# A nanobody against a Nudix hydrolase domain

The starting design is a 119-residue nanobody that lays its CDR3 loop along a strand of its target, a Nudix hydrolase domain-containing protein from Pseudomonadota. CDR1 and CDR2 reach a nearby helix, and framework residues rest against target loops.

Target sequence: MSVDKACPVVLRRREILEILAFEHPLAGLQLVKGSVEPGEPTDVAAARELFEEAGIQGTAVRALGTWRAPATGHLWAFHECHVAQPLPETWVHHAEDDGGHEFRFFWHPLMSEPGAAWHQLFKDALGFIRLSLATPD

Starting nanobody: QVQLVESGGGLVQAGGSLRLSCAASGITDRIVMMGWYRQAPGKERELVAGITIRLGIPYYADSVKGRFTISRDNAKNTVYLQMNSLKPEDTAVYYCAALERGVVYEYYWGQGTQVTVSS

This is the structural model for those sequences.
Amino acid sequence: MSVDKACPVVLRRREILEILAFEHPLAGLQLVKGSVEPGEPTDVAAARELFEEAGIQGTAVRALGTWRAPATGHLWAFHECHVAQPLPETWVHHAEDDGGHEFRFFWHPLMSEPGAAWHQLFKDALGFIRLSLATPD
Amino acid sequence: QVQLVESGGGLVQAGGSLRLSCAASGITDRIVMMGWYRQAPGKERELVAGITIRLGIPYYADSVKGRFTISRDNAKNTVYLQMNSLKPEDTAVYYCAALERGVVYEYYWGQGTQVTVSS
């Protein structure tokens, strides 16, 4: 089984449980996700992608499952990641992906339905994350 | 193996209603969600509504909230989609889906049933 993508899931609790997300300037609201490199463990890939796309160092602490995305057929491994340092309410990170883009990070209430500004692929991914967290192993 | 058979599609005037049914067989305790996806010509398949199996929690796409209701009859292993106030943009093939927990979370799909909403 060859996993295509790793998705680091960063959660925080304020009044409600929130998940880290970002605005891609061209493609809309998304979660951090990236390709797993050959031979790379998926928990390592999740932490690496978190650093590359968000500029933060985190540690994968729990596997949330491997999911075949219905839109693409790609296999995604989801890992909850903890970040030791406090994080801002929002920030901008220059990611080199696709020739370089400014990703604007924000916190999305986990249980809120994603609206039309969300990229469809990540509406599906949010649905899986909510399901996985509601049905712990 | 899980098998899903849809019924209830058809042609309806805008503002009308349809009720889709999905009869499931081979359901295991590893099925965690059942629901409905739809695909219009030239578009990606999109989630319409889902219901979690253990707690019965429904979920709806924004475009159908307030108009569509998902429900489940556990005794018959049947999931329903009540579609009210139908609009031409609801025209699509509707697929029943079941998500199975495993090493990989995989979807099982029905054959699809056509819903056509005329103005």

All structures and binding effects here come from computation, and none has been measured. Residues are numbered sequentially along each chain, not by an antibody scheme. Each variant is built on the template, meaning the best design so far.

## CDR3 and the target strand

The first variant is Glu106Arg+Tyr107Glu. The binder's Glu106 forms a salt bridge with target Arg68, while Tyr107 hydrogen-bonds to target Trp67 and lies against it and Pro70. The pair leaves the nanobody a much weaker binder in the prediction, with no reliable pose. Facing Arg68 with another positive charge and removing an aromatic ring could each be responsible.

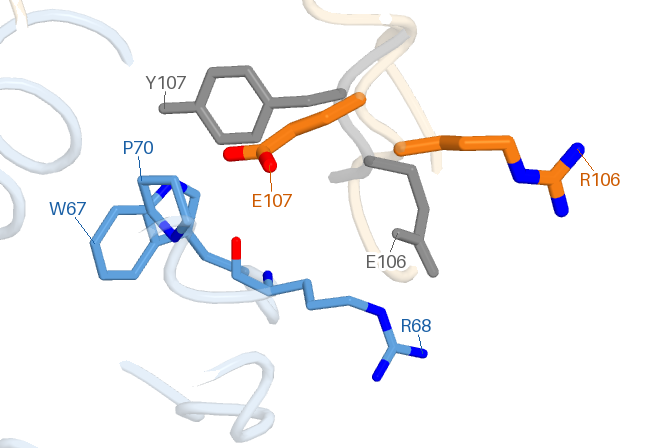
Glu106Arg+Tyr107Glu overlaid on the template's pose near target Trp67, Arg68 and Pro70, with old side chains gray, new ones orange and target residues blue. The close-ups each come from a single predicted structure, whose polar contacts are dashed; the text follows the consensus of the predictions, so the two can differ.

Tyr105Lys replaces a residue that pairs its backbone with target Thr66 and Arg68 and sets its ring against Trp67 and Phe128. This variant is expected to bind far less tightly than the template, and it finds no convincing placement. Lysine could make the same backbone bonds, so the likely problem is a flexible, charged chain between aromatic neighbours.

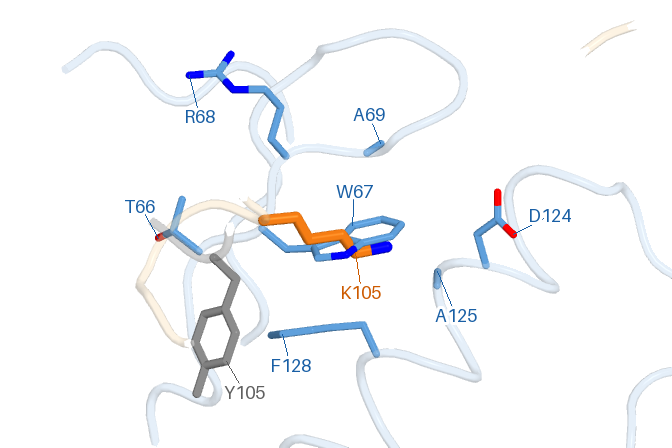
Tyr105Lys overlaid on the template's pose, with target Thr66, Trp67, Arg68 and Phe128.

Tyr107Phe removes just the hydroxyl from the tyrosine that touches target Trp67 and Pro70. Predicted binding goes down sharply, and the pose becomes uncertain. Since the ring remains, the hydrogen bond to Trp67 appears to matter.

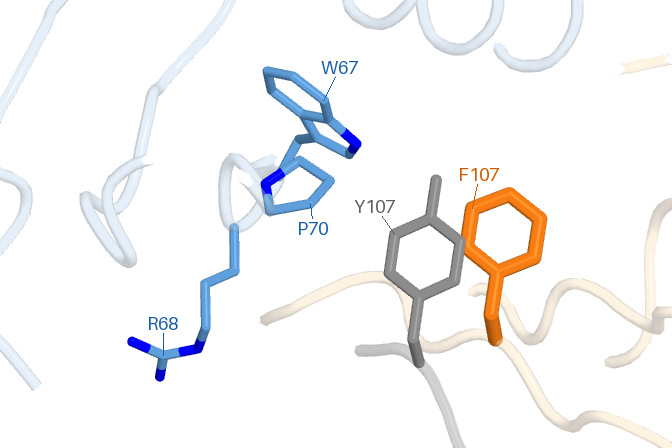
Tyr107Phe beside target Trp67, Arg68 and Pro70.

Val103Pro changes a residue resting on target Met1. Its computed effect on binding is about neutral, and the template stays. The proline grazes target Thr66, while the binder's Val104 loses Met1 and its Lys65 loses target Glu113. Those contacts seem dispensable.

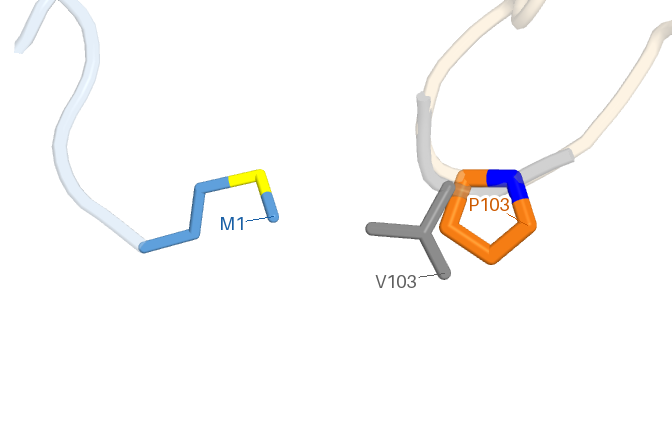
Val103Pro near target Met1.

## Where the loops meet the helix

In Val32Thr+Leu99Ile+Tyr105Phe, CDR1's Val32 starts out against target Leu131, Leu99 brushes Trp67 and Leu131, and Tyr105 sits against Trp67 and Phe128. The combination leaves a much weaker predicted binder, without a dependable pose. Each replacement is modest, and their effects cannot be separated.

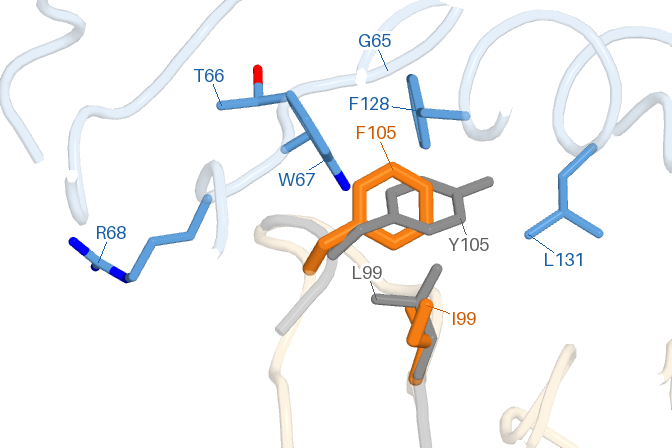
Leu99Ile and Tyr105Phe overlaid on the template's pose, with target Trp67, Phe128 and Leu131.

Arg101Asn+Tyr105Leu alters an arginine lightly touching target Thr135 and Asp137, along with the tyrosine on Trp67 and Phe128. In the model, the variant should bind far less tightly than the template. No clear pose emerges. Leucine may be a poor substitute for a flat ring, although losing the charge near Asp137 could also contribute.

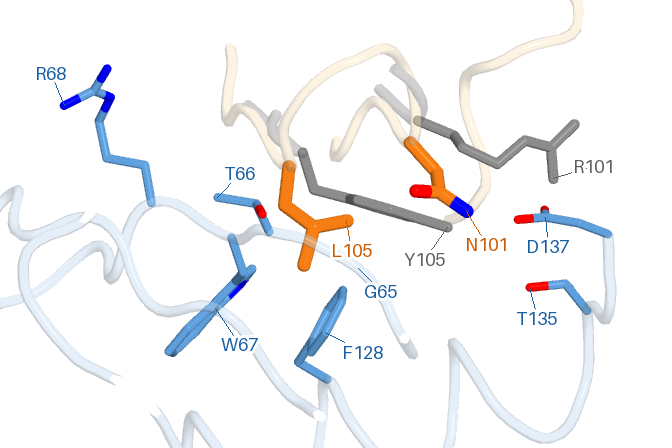
Arg101Asn+Tyr105Leu overlaid on the template's pose, with target Trp67, Phe128, Thr135 and Asp137.

Val32Met+Arg101Asn+Glu106Tyr changes the binder's contacts with target Leu131, with Thr135 and Asp137, and with Arg68, respectively. Computed binding falls steeply, and the nanobody has no settled position. Tyrosine cannot form the salt bridge to Arg68, which is one possible cause among the three changes.

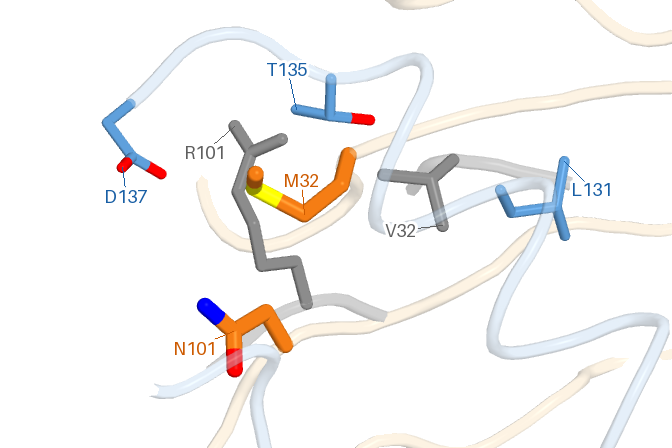
Val32Met and Arg101Asn near target Leu131, Thr135 and Asp137.

Met33Trp enlarges a CDR1 residue that only skims target Leu131. The predicted effect on binding is a large improvement, and this variant becomes the template. The tryptophan itself still only skims Leu131. Elsewhere, the binder's Tyr37 leaves target Pro70 and hydrogen-bonds to Asp124, while the binder's Asp62 approaches the like-charged target Glu113. The bulky ring may shift how the nanobody sits, as its direct contact does not explain the gain.

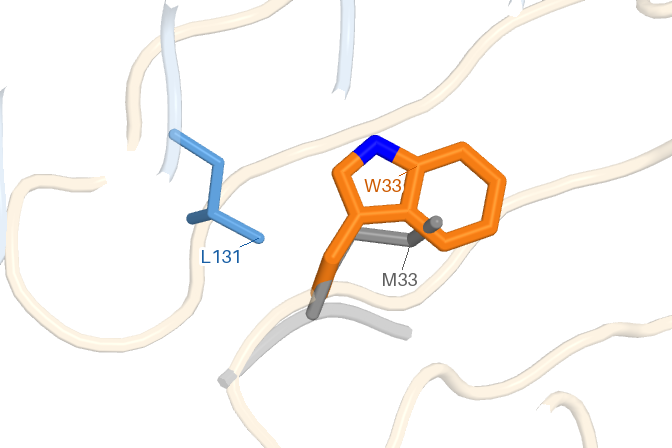
Met33Trp beside target Leu131.

Leu99Asn+Glu106Asp replaces a leucine lightly touching target Trp67, Phe128 and Leu131, and shortens the acid paired with Arg68. The result is a far weaker binder by prediction, with no trustworthy pose. Asparagine may be too polar for those surroundings, or aspartate too short for the salt bridge.

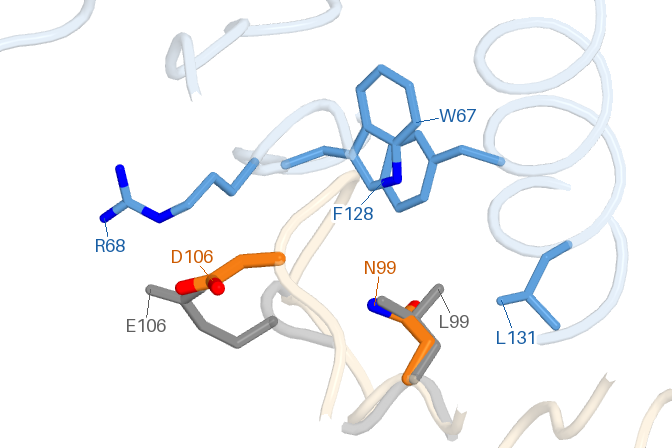
Leu99Asn+Glu106Asp overlaid on the template's pose, with target Trp67, Arg68, Phe128 and Leu131.

## CDR2 and the neighbouring contacts

Arg30Ser+Tyr59Arg combines a CDR1 position that has no steady target contact with a CDR2 tyrosine lying against target Glu113. The variant is predicted to bind more tightly than the template and takes its place. Ser30 makes no lasting contact either, but Arg59 forms a salt bridge with Glu113, hydrogen-bonds to the backbone of target Met111 and rests against target Arg130 despite their shared charge. The binder's Asp62 is no longer close to Glu113, and its Thr52 loses a contact with target Leu131. Arg59's polar bonds are the plausible source of the gain, though it is not tested alone.

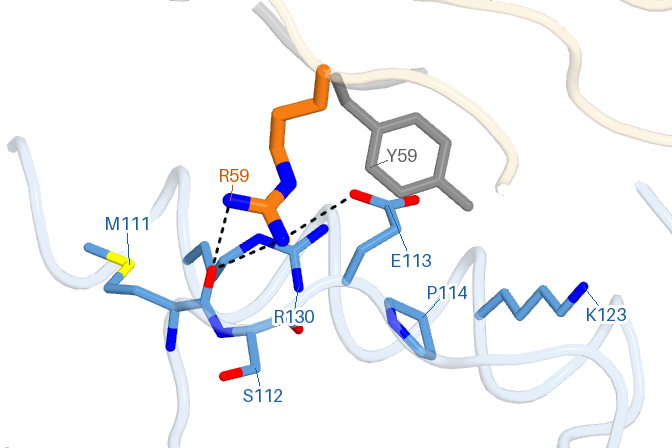
Tyr59Arg among target Met111, Glu113 and Arg130.

Tyr105Arg returns to the CDR3 residue that pairs with the target strand and touches Trp67 and Phe128. Modelled binding drops sharply, and no firm pose remains. As with lysine, a long positive side chain seems unable to stand in for this tyrosine.

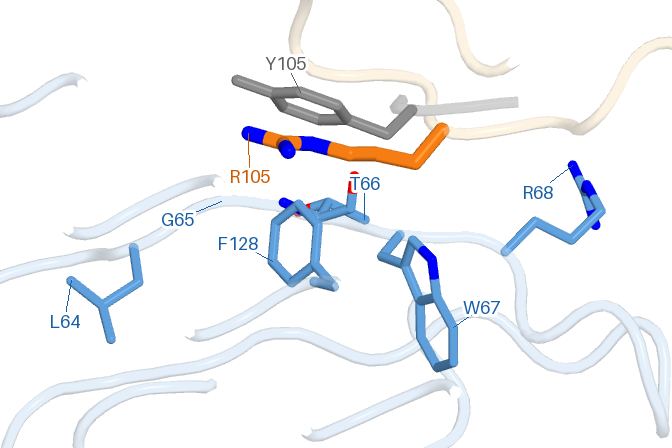
Tyr105Arg overlaid on the template's pose, with target Thr66, Trp67, Arg68 and Phe128.

Arg59Tyr+Leu99Met+Val103Glu replaces the arginine bonded to target Met111 and Glu113, a leucine brushing Trp67 and Leu131, and a valine brushing Met1 and Thr66. The effect on computed binding is a large reduction. Tyr59 lies against target Glu113 and Pro114, Met99 presses on Trp67, and Glu103 grazes Thr66. Arg59's bonds are gone and the binder's Asp62 again nears Glu113, which may explain part of the loss.

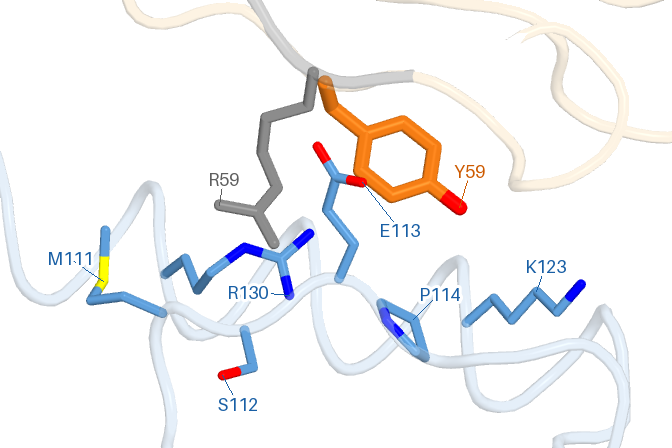
Arg59Tyr with target Met111, Glu113, Pro114 and Arg130.

Val32Ile+Ile53Thr+Pro58Ala changes the valine on target Leu131 and two CDR2 residues with no steady target contact. It leaves the nanobody a stronger predicted binder and becomes the template. Ile32 lightly touches target Leu131 and Thr135, while Thr53 and Ala58 still make no stable contact. The contacts do not explain the improvement.

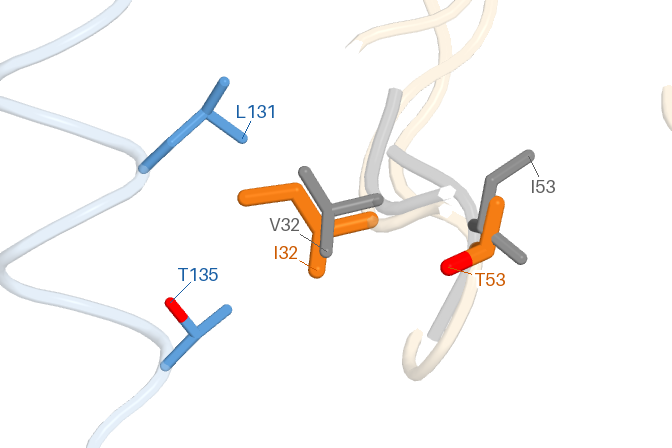
Val32Ile and Ile53Thr, with target Leu131 and Thr135.

Arg54Glu+Arg59Tyr replaces two CDR2 arginines, the first hydrogen-bonded to the backbone of target Ala134 and the second bonded to Met111 and Glu113. This variant is expected to bind less tightly than the template. Glu54 finds no steady partner, and Tyr59 merely rests on Glu113. The lost polar bonds at either position could account for the decline.

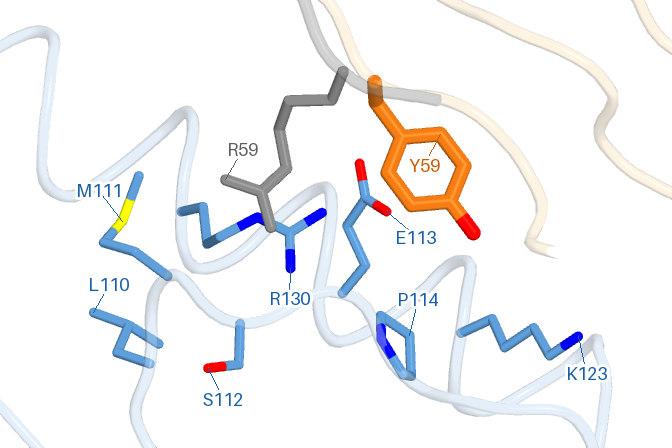
Arg59Tyr near target Met111, Glu113 and Arg130.

Trp33Phe+Arg59Tyr shrinks the ring now lying against target Leu131 and replaces the arginine bonded to Met111 and Glu113. Predicted binding goes down a long way. Phe33 keeps the Leu131 contact, and Tyr59 lies on target Arg130. In the framework, Tyr37 loses target Asp124, and Glu44 trades its hydrogen bond to target His119 for contact with Gln120. This fits the idea that tryptophan helps position the framework, though the loss of Arg59 clouds the comparison.

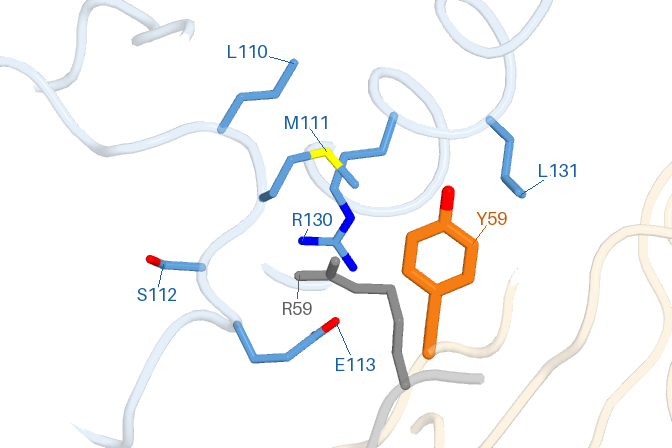
Arg59Tyr beside target Met111, Glu113, Arg130 and Leu131.

Back in CDR3, Tyr107Ala removes both the ring that touches target Trp67 and Pro70 and the hydroxyl. The modelled effect on binding is a large reduction, with no credible pose. Like phenylalanine and glutamate, alanine presumably cannot supply tyrosine's combination of packing and hydrogen bonding.

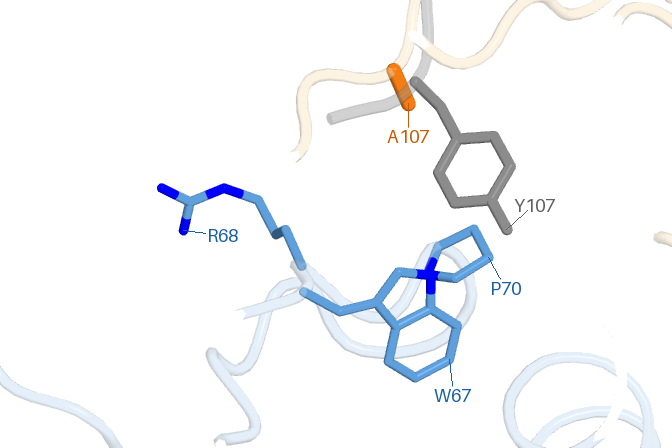
Tyr107Ala overlaid on the template's pose, with target Trp67, Arg68 and Pro70.

## The whole interface

The best design carries Arg30Ser+Val32Ile+Met33Trp+Ile53Thr+Pro58Ala+Tyr59Arg. It is predicted to bind far better than the starting design, with a confidently modelled interface.

Final nanobody: QVQLVESGGGLVQAGGSLRLSCAASGITDSIIWMGWYRQAPGKERELVAGITTRLGIARYADSVKGRFTISRDNAKNTVYLQMNSLKPEDTAVYYCAALERGVVYEYYWGQGTQVTVSS

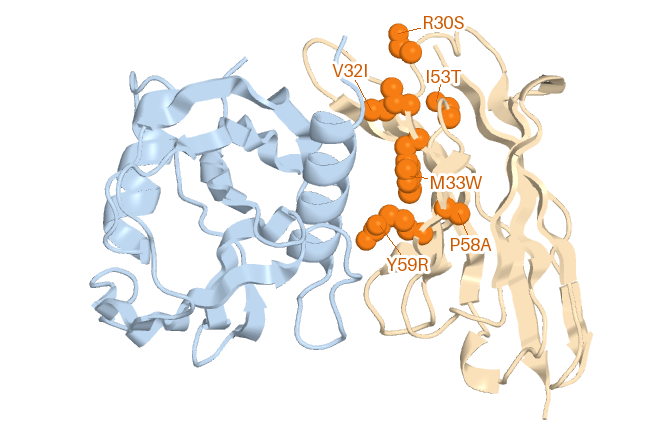
The final complex, with the target pale blue, the binder pale orange and side chains that differ from the start as orange spheres.

The predictions favor a CDR3 that pairs with the target strand and keeps tyrosine at 105, against target Trp67 and Phe128, and at 107, against Trp67 and Pro70. They also favor glutamate at 106, opposite target Arg68, although that position is only changed in combination.

Beyond CDR3, they favor a bulky tryptophan at 33 near target Leu131, accompanied by framework hydrogen bonds from Tyr37 to target Asp124 and from Glu44 to target His119. Arginine appears to suit 59, where it reaches target Glu113 and the Met111 backbone, and probably 54, beside the backbone of target Ala134.

The changes to avoid, by these predictions, are a positive charge at 105 and the loss of Tyr107's hydroxyl or ring. Replacing Leu99, Arg101 or Glu106 also looks risky, on less direct evidence, whereas position 103 tolerates proline.